# Side-chain choices in a minibinder for an ASCH domain protein

A methionine stood out at the binding site of the target, an ASCH domain-containing protein from Alphaproteobacteria. Its flexible, nonpolar side chain sat beside a proline in a helical segment, while the strands and loops of the site carried several acidic residues. The partner was a 63-residue minibinder with two helices.

Target sequence: MLVKIFEDQTQIAAAEVYALDPPMGVAVARLTPTEAYDSKRHANVIDGEFFGDRGDILQIETDDGTAIVCRVISIQDYPTLNERYVEMIGITEPSFEKLFADHPDFMSYWGR

Starting binder sequence: MNQEQKDKLRGDAIDVYFAGMSVINGVISKHVPDKVEKARAKRDSRPEFMKFFMRVFEAVASQ

A model of the two together, with the target as the first chain:
Amino acid sequence: MLVKIFEDQTQIAAAEVYALDPPMGVAVARLTPTEAYDSKRHANVIDGEFFGDRGDILQIETDDGTAIVCRVISIQDYPTLNERYVEMIGITEPSFEKLFADHPDFMSYWGR
Amino acid sequence: MNQEQKDKLRGDAIDVYFAGMSVINGVISKHVPDKVEKARAKRDSRPEFMKFFMRVFEAVASQ
């Protein structure tokens, strides 16, 4: 599943969801920054060090433009590893089932 | 809780979560000298702490 991450009207990244924790309402995605991305402005964590709550200025949408409402958006940038992630924490809308009903990993872990 | 109370709780919870991660990362930095292994440990420990923390936070927020 692909999502797009915005500051106001500017897309700062795309992300591919690779891990789900349905009981916690958590989705974790690998981040692909655009040229508008700036770790000093957008990342909460750089190489494990906390630099601020930057998620308040961010919005996340599905690839087709549906807004994802969650309690926390937290970008972690690991330049030492050349890896970047985003955690979507406490997803409430759309519901987790609506977002991930067609995702192969969603069906396998609940068996429901 | 009303929306104003939830917003205040969210701000406090974010501060607590990242303060806790700062302590955990400090321990990793103290005991893991290799730069790459240090970064991997920090990357890997974060989701485990998140899972624990979010369960506690949900219990508080449901009041």
């Amino acid at each position: 599943m692909l999502v797009k991450i915005f500051e106001d009207q500017t897309q700062i990244a795309a992300a591919e969801v690779y891990a789900l924790d349905p009981p916690m309402g958590v989705a974790v995605a690998r981040l692909t920054p655009t040229e508008a991305y700036d770790s000093k402005r957008h990342a909460n964590v750089i190489d494990g060090e906390f630099f601020g709550d930057r998620g308040d200025i961010l919005q996340i949408e599905t690839d087709d433009g549906t807004a994802i409402v969650c309690r926390v958006i937290s970008i972690q940038d690991y330049p030492t590893l050349n890896e970047r992630y985003v955690e979507m924490i406490g997803i409430t809308e759309p519901s987790f089932e609506k977002l991930f009903a067609d995702h192969p990993d969603f069906m396998s872990y609940w068996g429901r | 809780m009303n929306q104003e109370q939830k917003d205040k709780l969210r701000g406090d919870a974010i501060d607590v979560y990242f303060a806790g991660m700062s302590v955990i990362n400090g321990v990793i930095s103290k005991h893991v000298p290799d730069k790459v292994e240090k970064a991997r440990a920090k990357r890997d420990s974060r989701p485990e702490f998140m899972k624990f923390f979010m369960r506690v936070f949900e219990a508080v927020a449901s009041q």

All structures here were computed models of the complex, and all binding outcomes were predictions drawn from them. Each candidate made one replacement in the running best, initially the starting design, and was compared with it.

## Positions along the two helices

The first candidate, A41T in helix 2, was predicted to be neutral. Neither alanine nor the larger, polar threonine made steady contact with the target, and the starting design remained the running best.

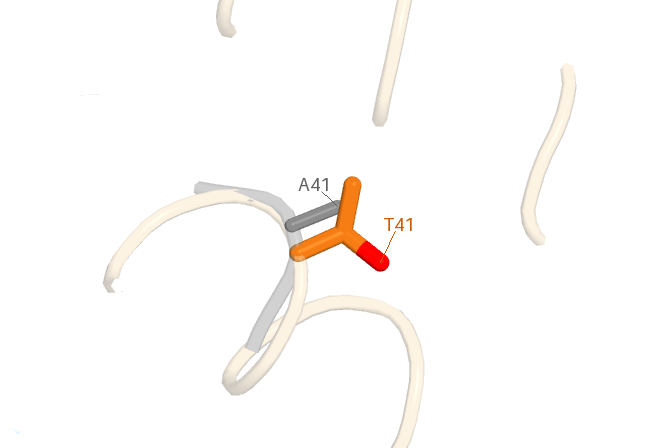
A41T is shown with the old side chain in gray and the new in orange; target residues, blue in these close-ups, were too distant to draw here. Dashes in these pictures mark polar contacts in a single prediction; only those that persist from model to model count as bonds in the text.

R10K, in helix 1, was predicted to be harmless. The replacement preserved the positive charge, and neither side chain engaged the target consistently in this comparison. The binder kept Arg10.

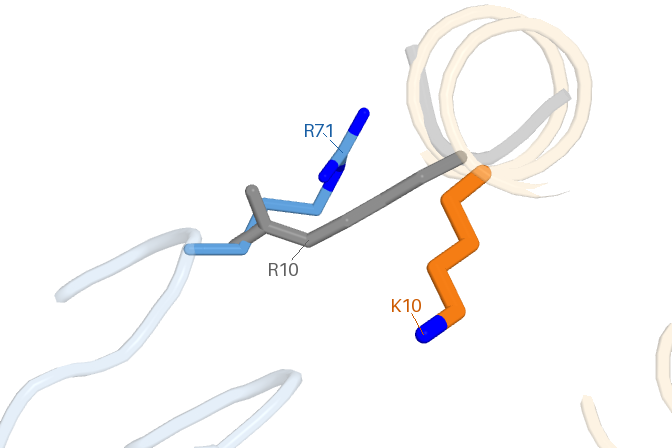
R10K is shown near target Arg71, with the old binder laid onto the new pose.

For K35N in helix 2, the prediction was also neutral. Lysine had rested against target Thr80, which the shorter asparagine only grazed. That contact apparently contributed little, and lysine stayed.

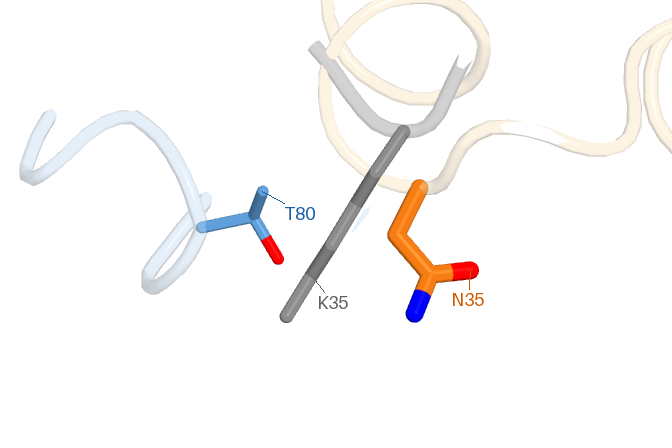
K35N is shown beside target Thr80.

Y17F, in helix 1, was predicted to be beneficial and gave a new running best. Tyrosine had only brushed target Glu87, and phenylalanine had no steady target contact, but binder Phe57 now settled against target Met24. Removing the hydroxyl may have suited a nonpolar environment or shifted the binder's seating. The contacts of position 17 itself did not explain the gain.

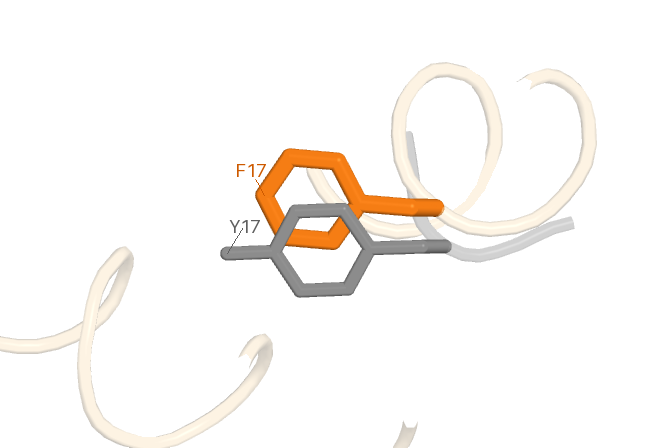
Y17F is shown with the old binder laid onto the new pose and no target residue near enough to draw.

## Around target Glu87 and Leu81

R46K, in helix 2, was predicted to be harmful and was set aside. Arginine had lain against target Gln76 and Glu87, forming a salt bridge with the latter. With lysine, the complex could not be modeled reliably. Since both residues are positive, charge alone seemed insufficient: arginine's longer reach and flat guanidinium group, with several hydrogen-bond donors, may have mattered.

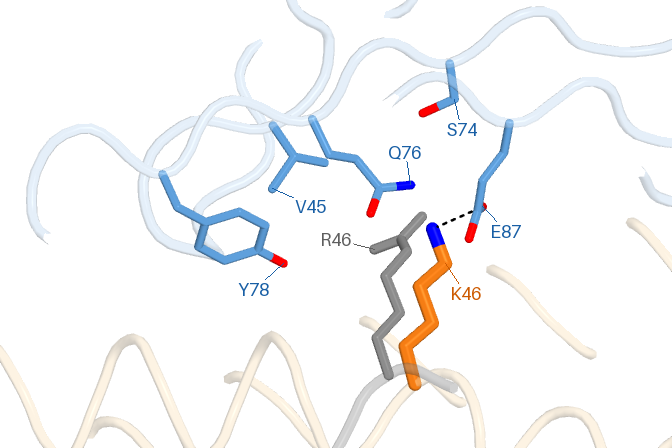
R46K is shown among target Val45, Ser74, Gln76, Tyr78 and Glu87.

The charge reversal R40E, on the same helix, was predicted to be harmless. Glutamate leaned on target Leu81 just as arginine had, suggesting that this contact needed only the hydrocarbon stem both possess. The running best was unchanged.

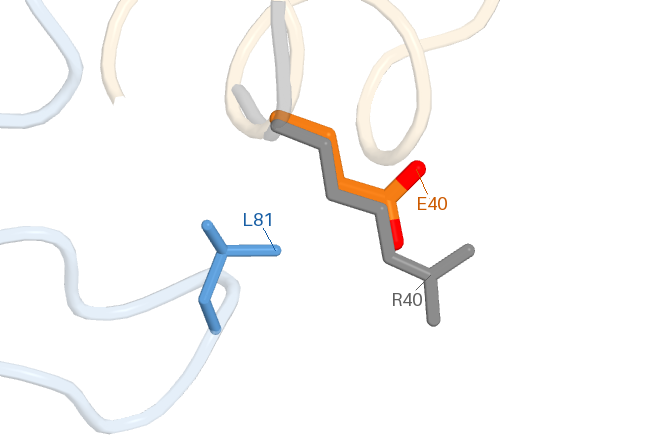
R40E is shown beside target Leu81.

A neutral outcome was predicted for V27L in helix 1. Neither nonpolar residue held a target contact. Binder Ile14 lost its packing against target Arg71 at no evident cost, and valine was retained.

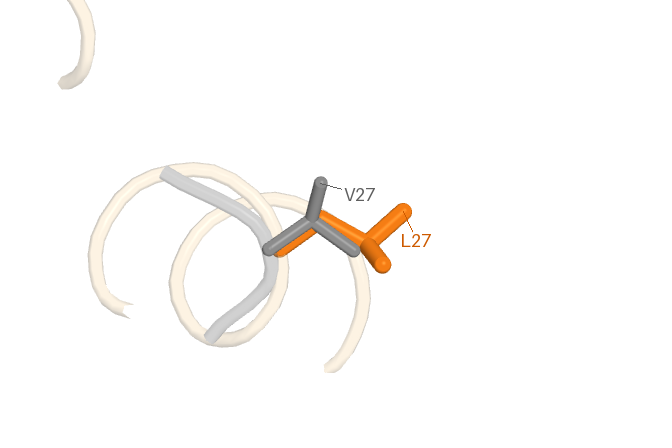
V27L is shown with no target residue within drawing distance.

## Helix 2 beside target Pro23 and Met24

E58Q was predicted to be neutral and was not carried forward. Both side chains lay against target Pro23 and hydrogen-bonded to target Tyr109. An amide can partner a tyrosine hydroxyl much as a carboxylate can, so the charge appeared dispensable.

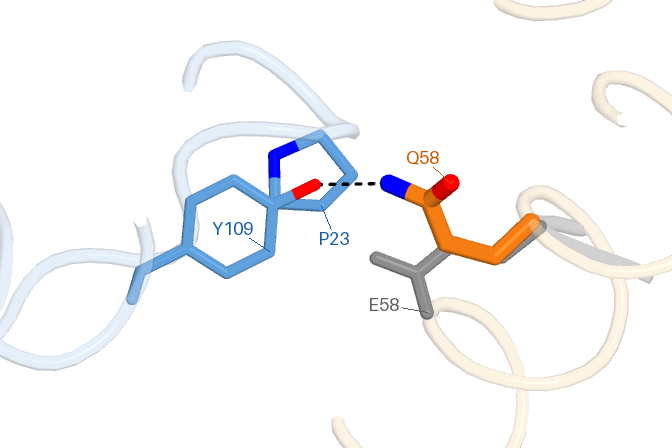
E58Q is shown with target Pro23 and Tyr109.

The next candidate, F53I, was predicted to be helpful. Phenylalanine had made no lasting target contact, whereas isoleucine met target Met24, and neighboring binder Met54 gained a contact with target Pro23. The compact, branched side chain may have let helix 2 fit this nonpolar patch more closely. F53I joined Y17F in the running best.

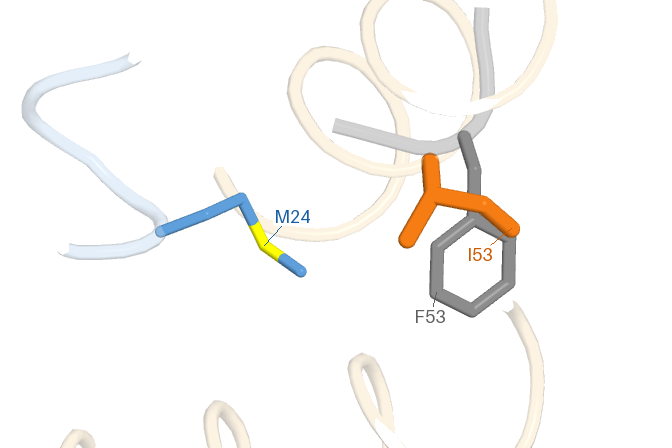
F53I is shown beside target Met24.

## The target's Gly48 loop and neighboring strands

S22K, in helix 1, was predicted to be harmless. Serine had no steady partner, while the longer lysine reached target Phe50. Meanwhile, binder Ile53 lost contact with target Met24. These changes may have offset each other, or each may have mattered little. Serine stayed.

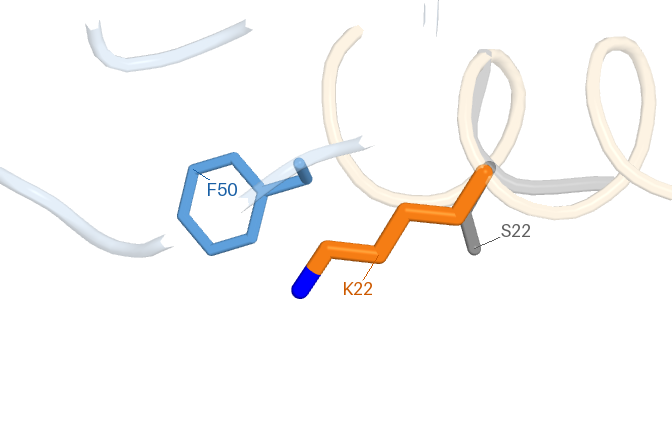
S22K is shown beside target Phe50.

R46L was predicted to be strongly deleterious. Where arginine had contacted target Gln76 and paired with target Glu87, leucine yielded no trustworthy arrangement of the complex. Being shorter and uncharged, it could not supply a salt bridge, which plausibly explained why it fared worse than lysine had. The binder kept Arg46.

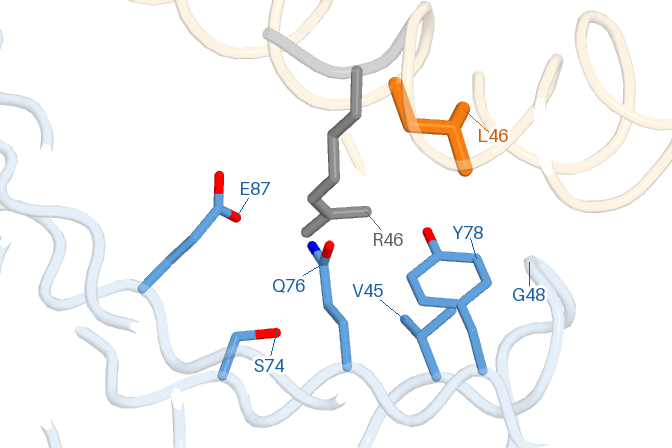
R46L is shown among target Val45, Gly48, Ser74, Gln76, Tyr78 and Glu87.

In helix 1, N25L was predicted to be harmful and was dropped. Asparagine had hydrogen-bonded to the backbone of target Gly48, a residue that leucine scarcely reached. Glycine offers no side chain for nonpolar packing but leaves its backbone accessible, so losing the polar partner was the likely cost.

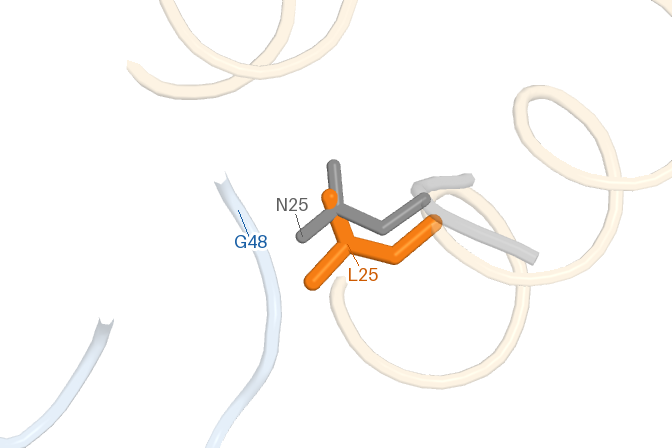
N25L is shown beside target Gly48.

F17R was predicted to be very harmful. Phenylalanine lay only marginally against target Glu87 in the running best, and arginine formed a salt bridge with it. However, binder Phe18 moved from target Val72 and Ile89 to target Phe50, and binder Phe57 lost target Met24. Together with the tyrosine result, this suggested that position 17 preferred a nonpolar side chain, and that a new salt bridge could not compensate for a disturbed fit. Phenylalanine remained.

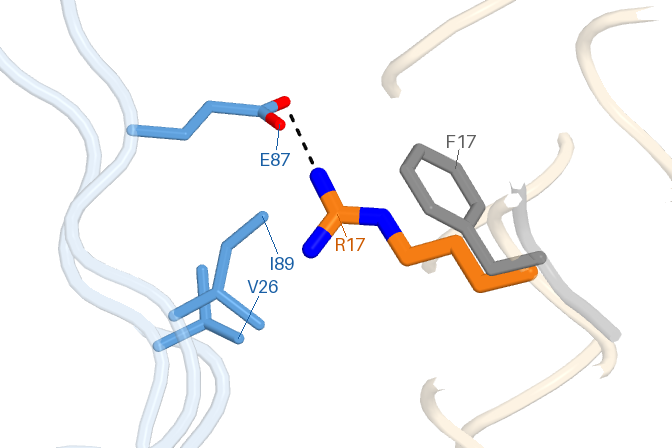
F17R is shown with target Val26, Glu87 and Ile89.

At the adjacent position, F18N was predicted to be neutral. The ring had covered target Val72 and Ile89, while asparagine found no steady partner. Other contacts rearranged: binder Arg10 switched its backbone hydrogen bond from target Pro23 to Met24, binder Ile14 gained target Val72, binder Met50 traded target Val26 for Glu87, and binder Ala13 lost target Met24. The new contacts may have compensated for the missing ring. The running best kept Phe18.

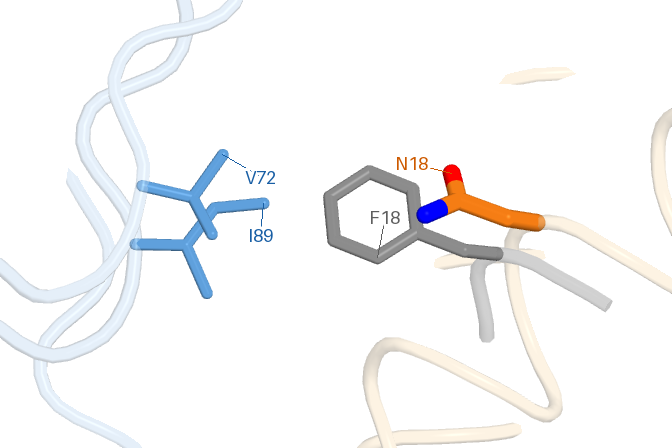
F18N is shown with target Val72 and Ile89.

A strongly deleterious outcome was predicted for R46E, which was discarded. Glutamate hydrogen-bonded to target Gln76, but it put a negative charge beside target Glu87, where arginine had made a salt bridge. Binder Arg43, Met50 and Ile53 also lost their respective contacts with target Tyr85, Val26 and Met24. Repulsion probably unsettled a long stretch of helix 2.

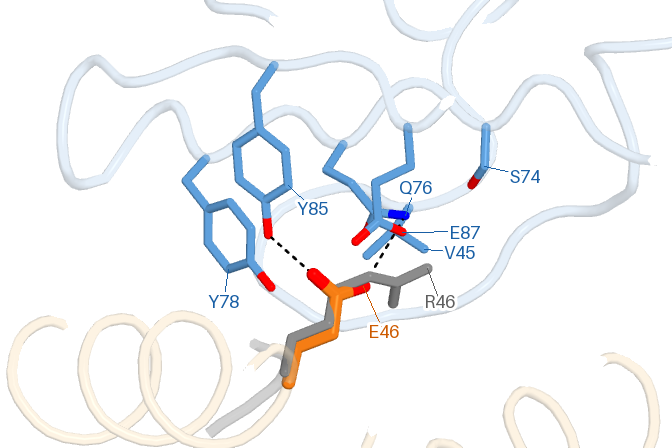
R46E is shown among target Val45, Ser74, Gln76, Tyr78, Tyr85 and Glu87.

## The target surface from Asp21 to Val26

F57D, in helix 2, was predicted to be deleterious. Phenylalanine had spanned target Pro23 and Met24; aspartate retained only the proline, and binder Glu58 lost its own contact there. Binder Arg10 gained hydrogen bonds to the backbones of target Pro22 and Ile91, and binder Ile14 reached target Met24. These additions apparently could not replace a broad ring on a nonpolar surface, and Phe57 stayed in the binder.

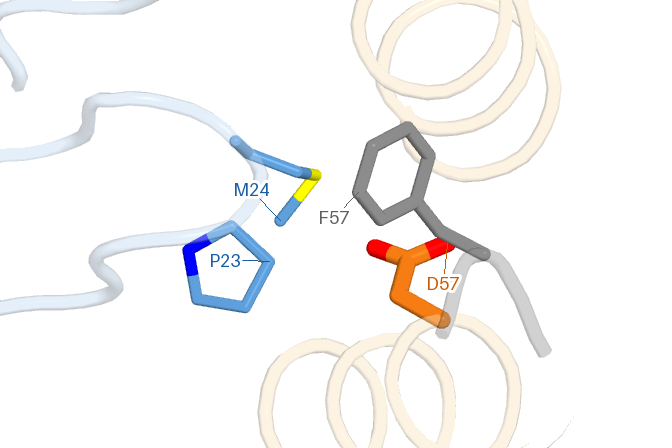
F57D is shown with target Pro23 and Met24.

The candidate carrying M50V was predicted to be markedly harmful and was rejected. From helix 2, binder Met50 had stretched across target Asp21, Met24 and Val26, of which valine reached only Asp21. Binder Ala13 and Phe57 also parted from target Met24. Valine was probably too short to fill the space that flexible methionine had occupied.

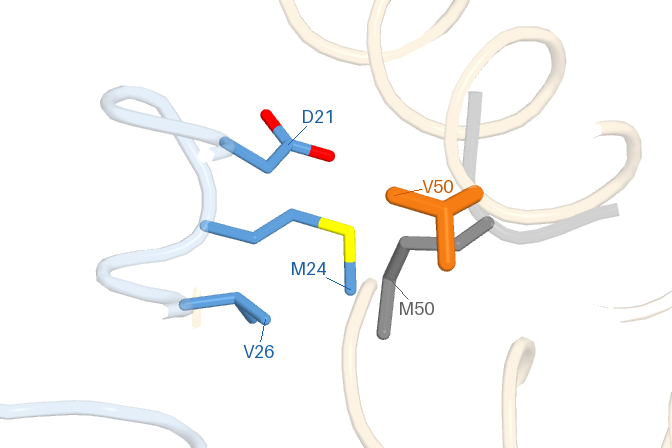
M50V is shown with target Asp21, Met24 and Val26.

I53Y was predicted to be highly deleterious, so isoleucine was kept. Tyrosine lacked isoleucine's contact with target Met24, and binder Met54 came away from target Pro23, undoing both contacts gained with F53I. Both aromatic residues fared worse than isoleucine, suggesting that a bulky ring hindered the seating of this part of the helix.

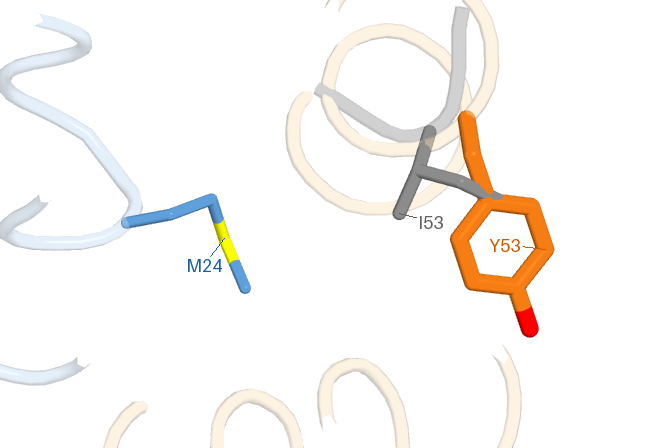
I53Y is shown beside target Met24.

M54T was predicted to be beneficial and entered the running best. Methionine had packed against target Asp21 and Pro23. Threonine preserved both contacts, added target Met24 and hydrogen-bonded to Asp21. Its hydroxyl and methyl groups seemed well matched to a spot where an acid bordered nonpolar residues. Binder Ile53 lost its contact with target Met24, hinting that isoleucine's earlier benefit involved overall fit as well as direct contact.

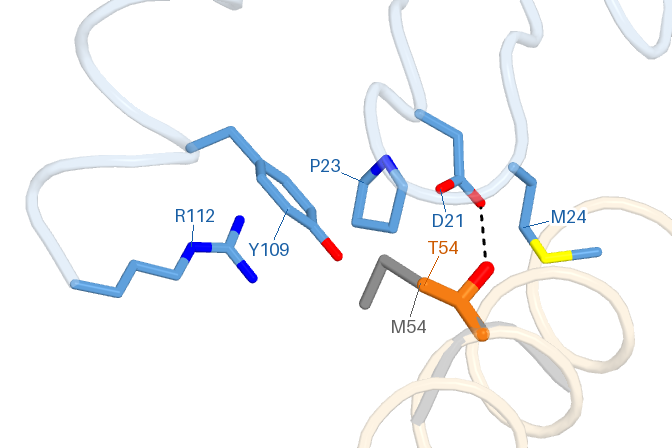
M54T is shown with target Asp21, Pro23, Met24, Tyr109 and Arg112.

## The whole interface

The best design overall combined Y17F, F53I and M54T. It was predicted to be far better than the start, and its interface was modeled with confidence.

Final binder sequence: MNQEQKDKLRGDAIDVFFAGMSVINGVISKHVPDKVEKARAKRDSRPEFMKFITRVFEAVASQ

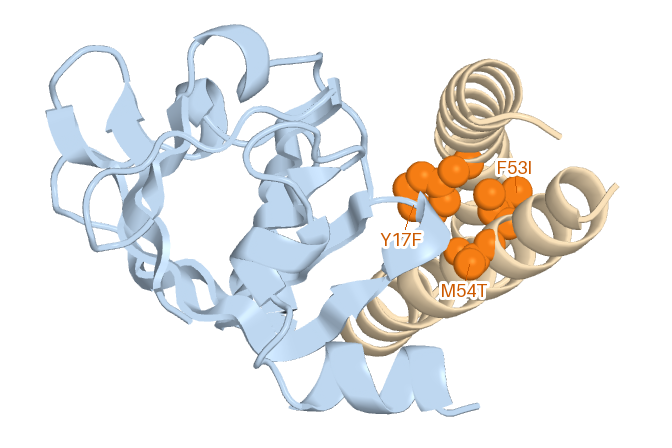
The final complex is shown with the target in pale blue, the binder in pale orange and the side chains from Y17F, F53I and M54T as orange spheres.

On the polar part of the site, the predictions favored arginine at binder position 46, facing target Glu87, and a hydrogen-bonding residue such as asparagine at position 25, facing the backbone of target Gly48. Binder Asp15, Lys42 and Arg43 formed further salt bridges with target Arg71, Glu49 and Glu83, respectively, though none was tested by replacement.

Around target Pro23 and Met24, the predictions favored carefully sized binder side chains: aromatic Phe57, branched aliphatic Ile53 and small Thr54, whose hydroxyl could meet target Asp21. They also preferred long Met50 and nonpolar Phe17 in the binder, although these two, like Ile53, showed no steady target contact in the final model. Binder positions 10, 18, 22, 27, 35, 40, 41 and 58 each tolerated the one replacement tried.

The choices to avoid in the binder, according to the predictions, were lysine and especially leucine or glutamate at 46, leucine at 25, a hydroxyl or positive charge at 17, short valine at 50, an aromatic ring at 53 and aspartate at 57.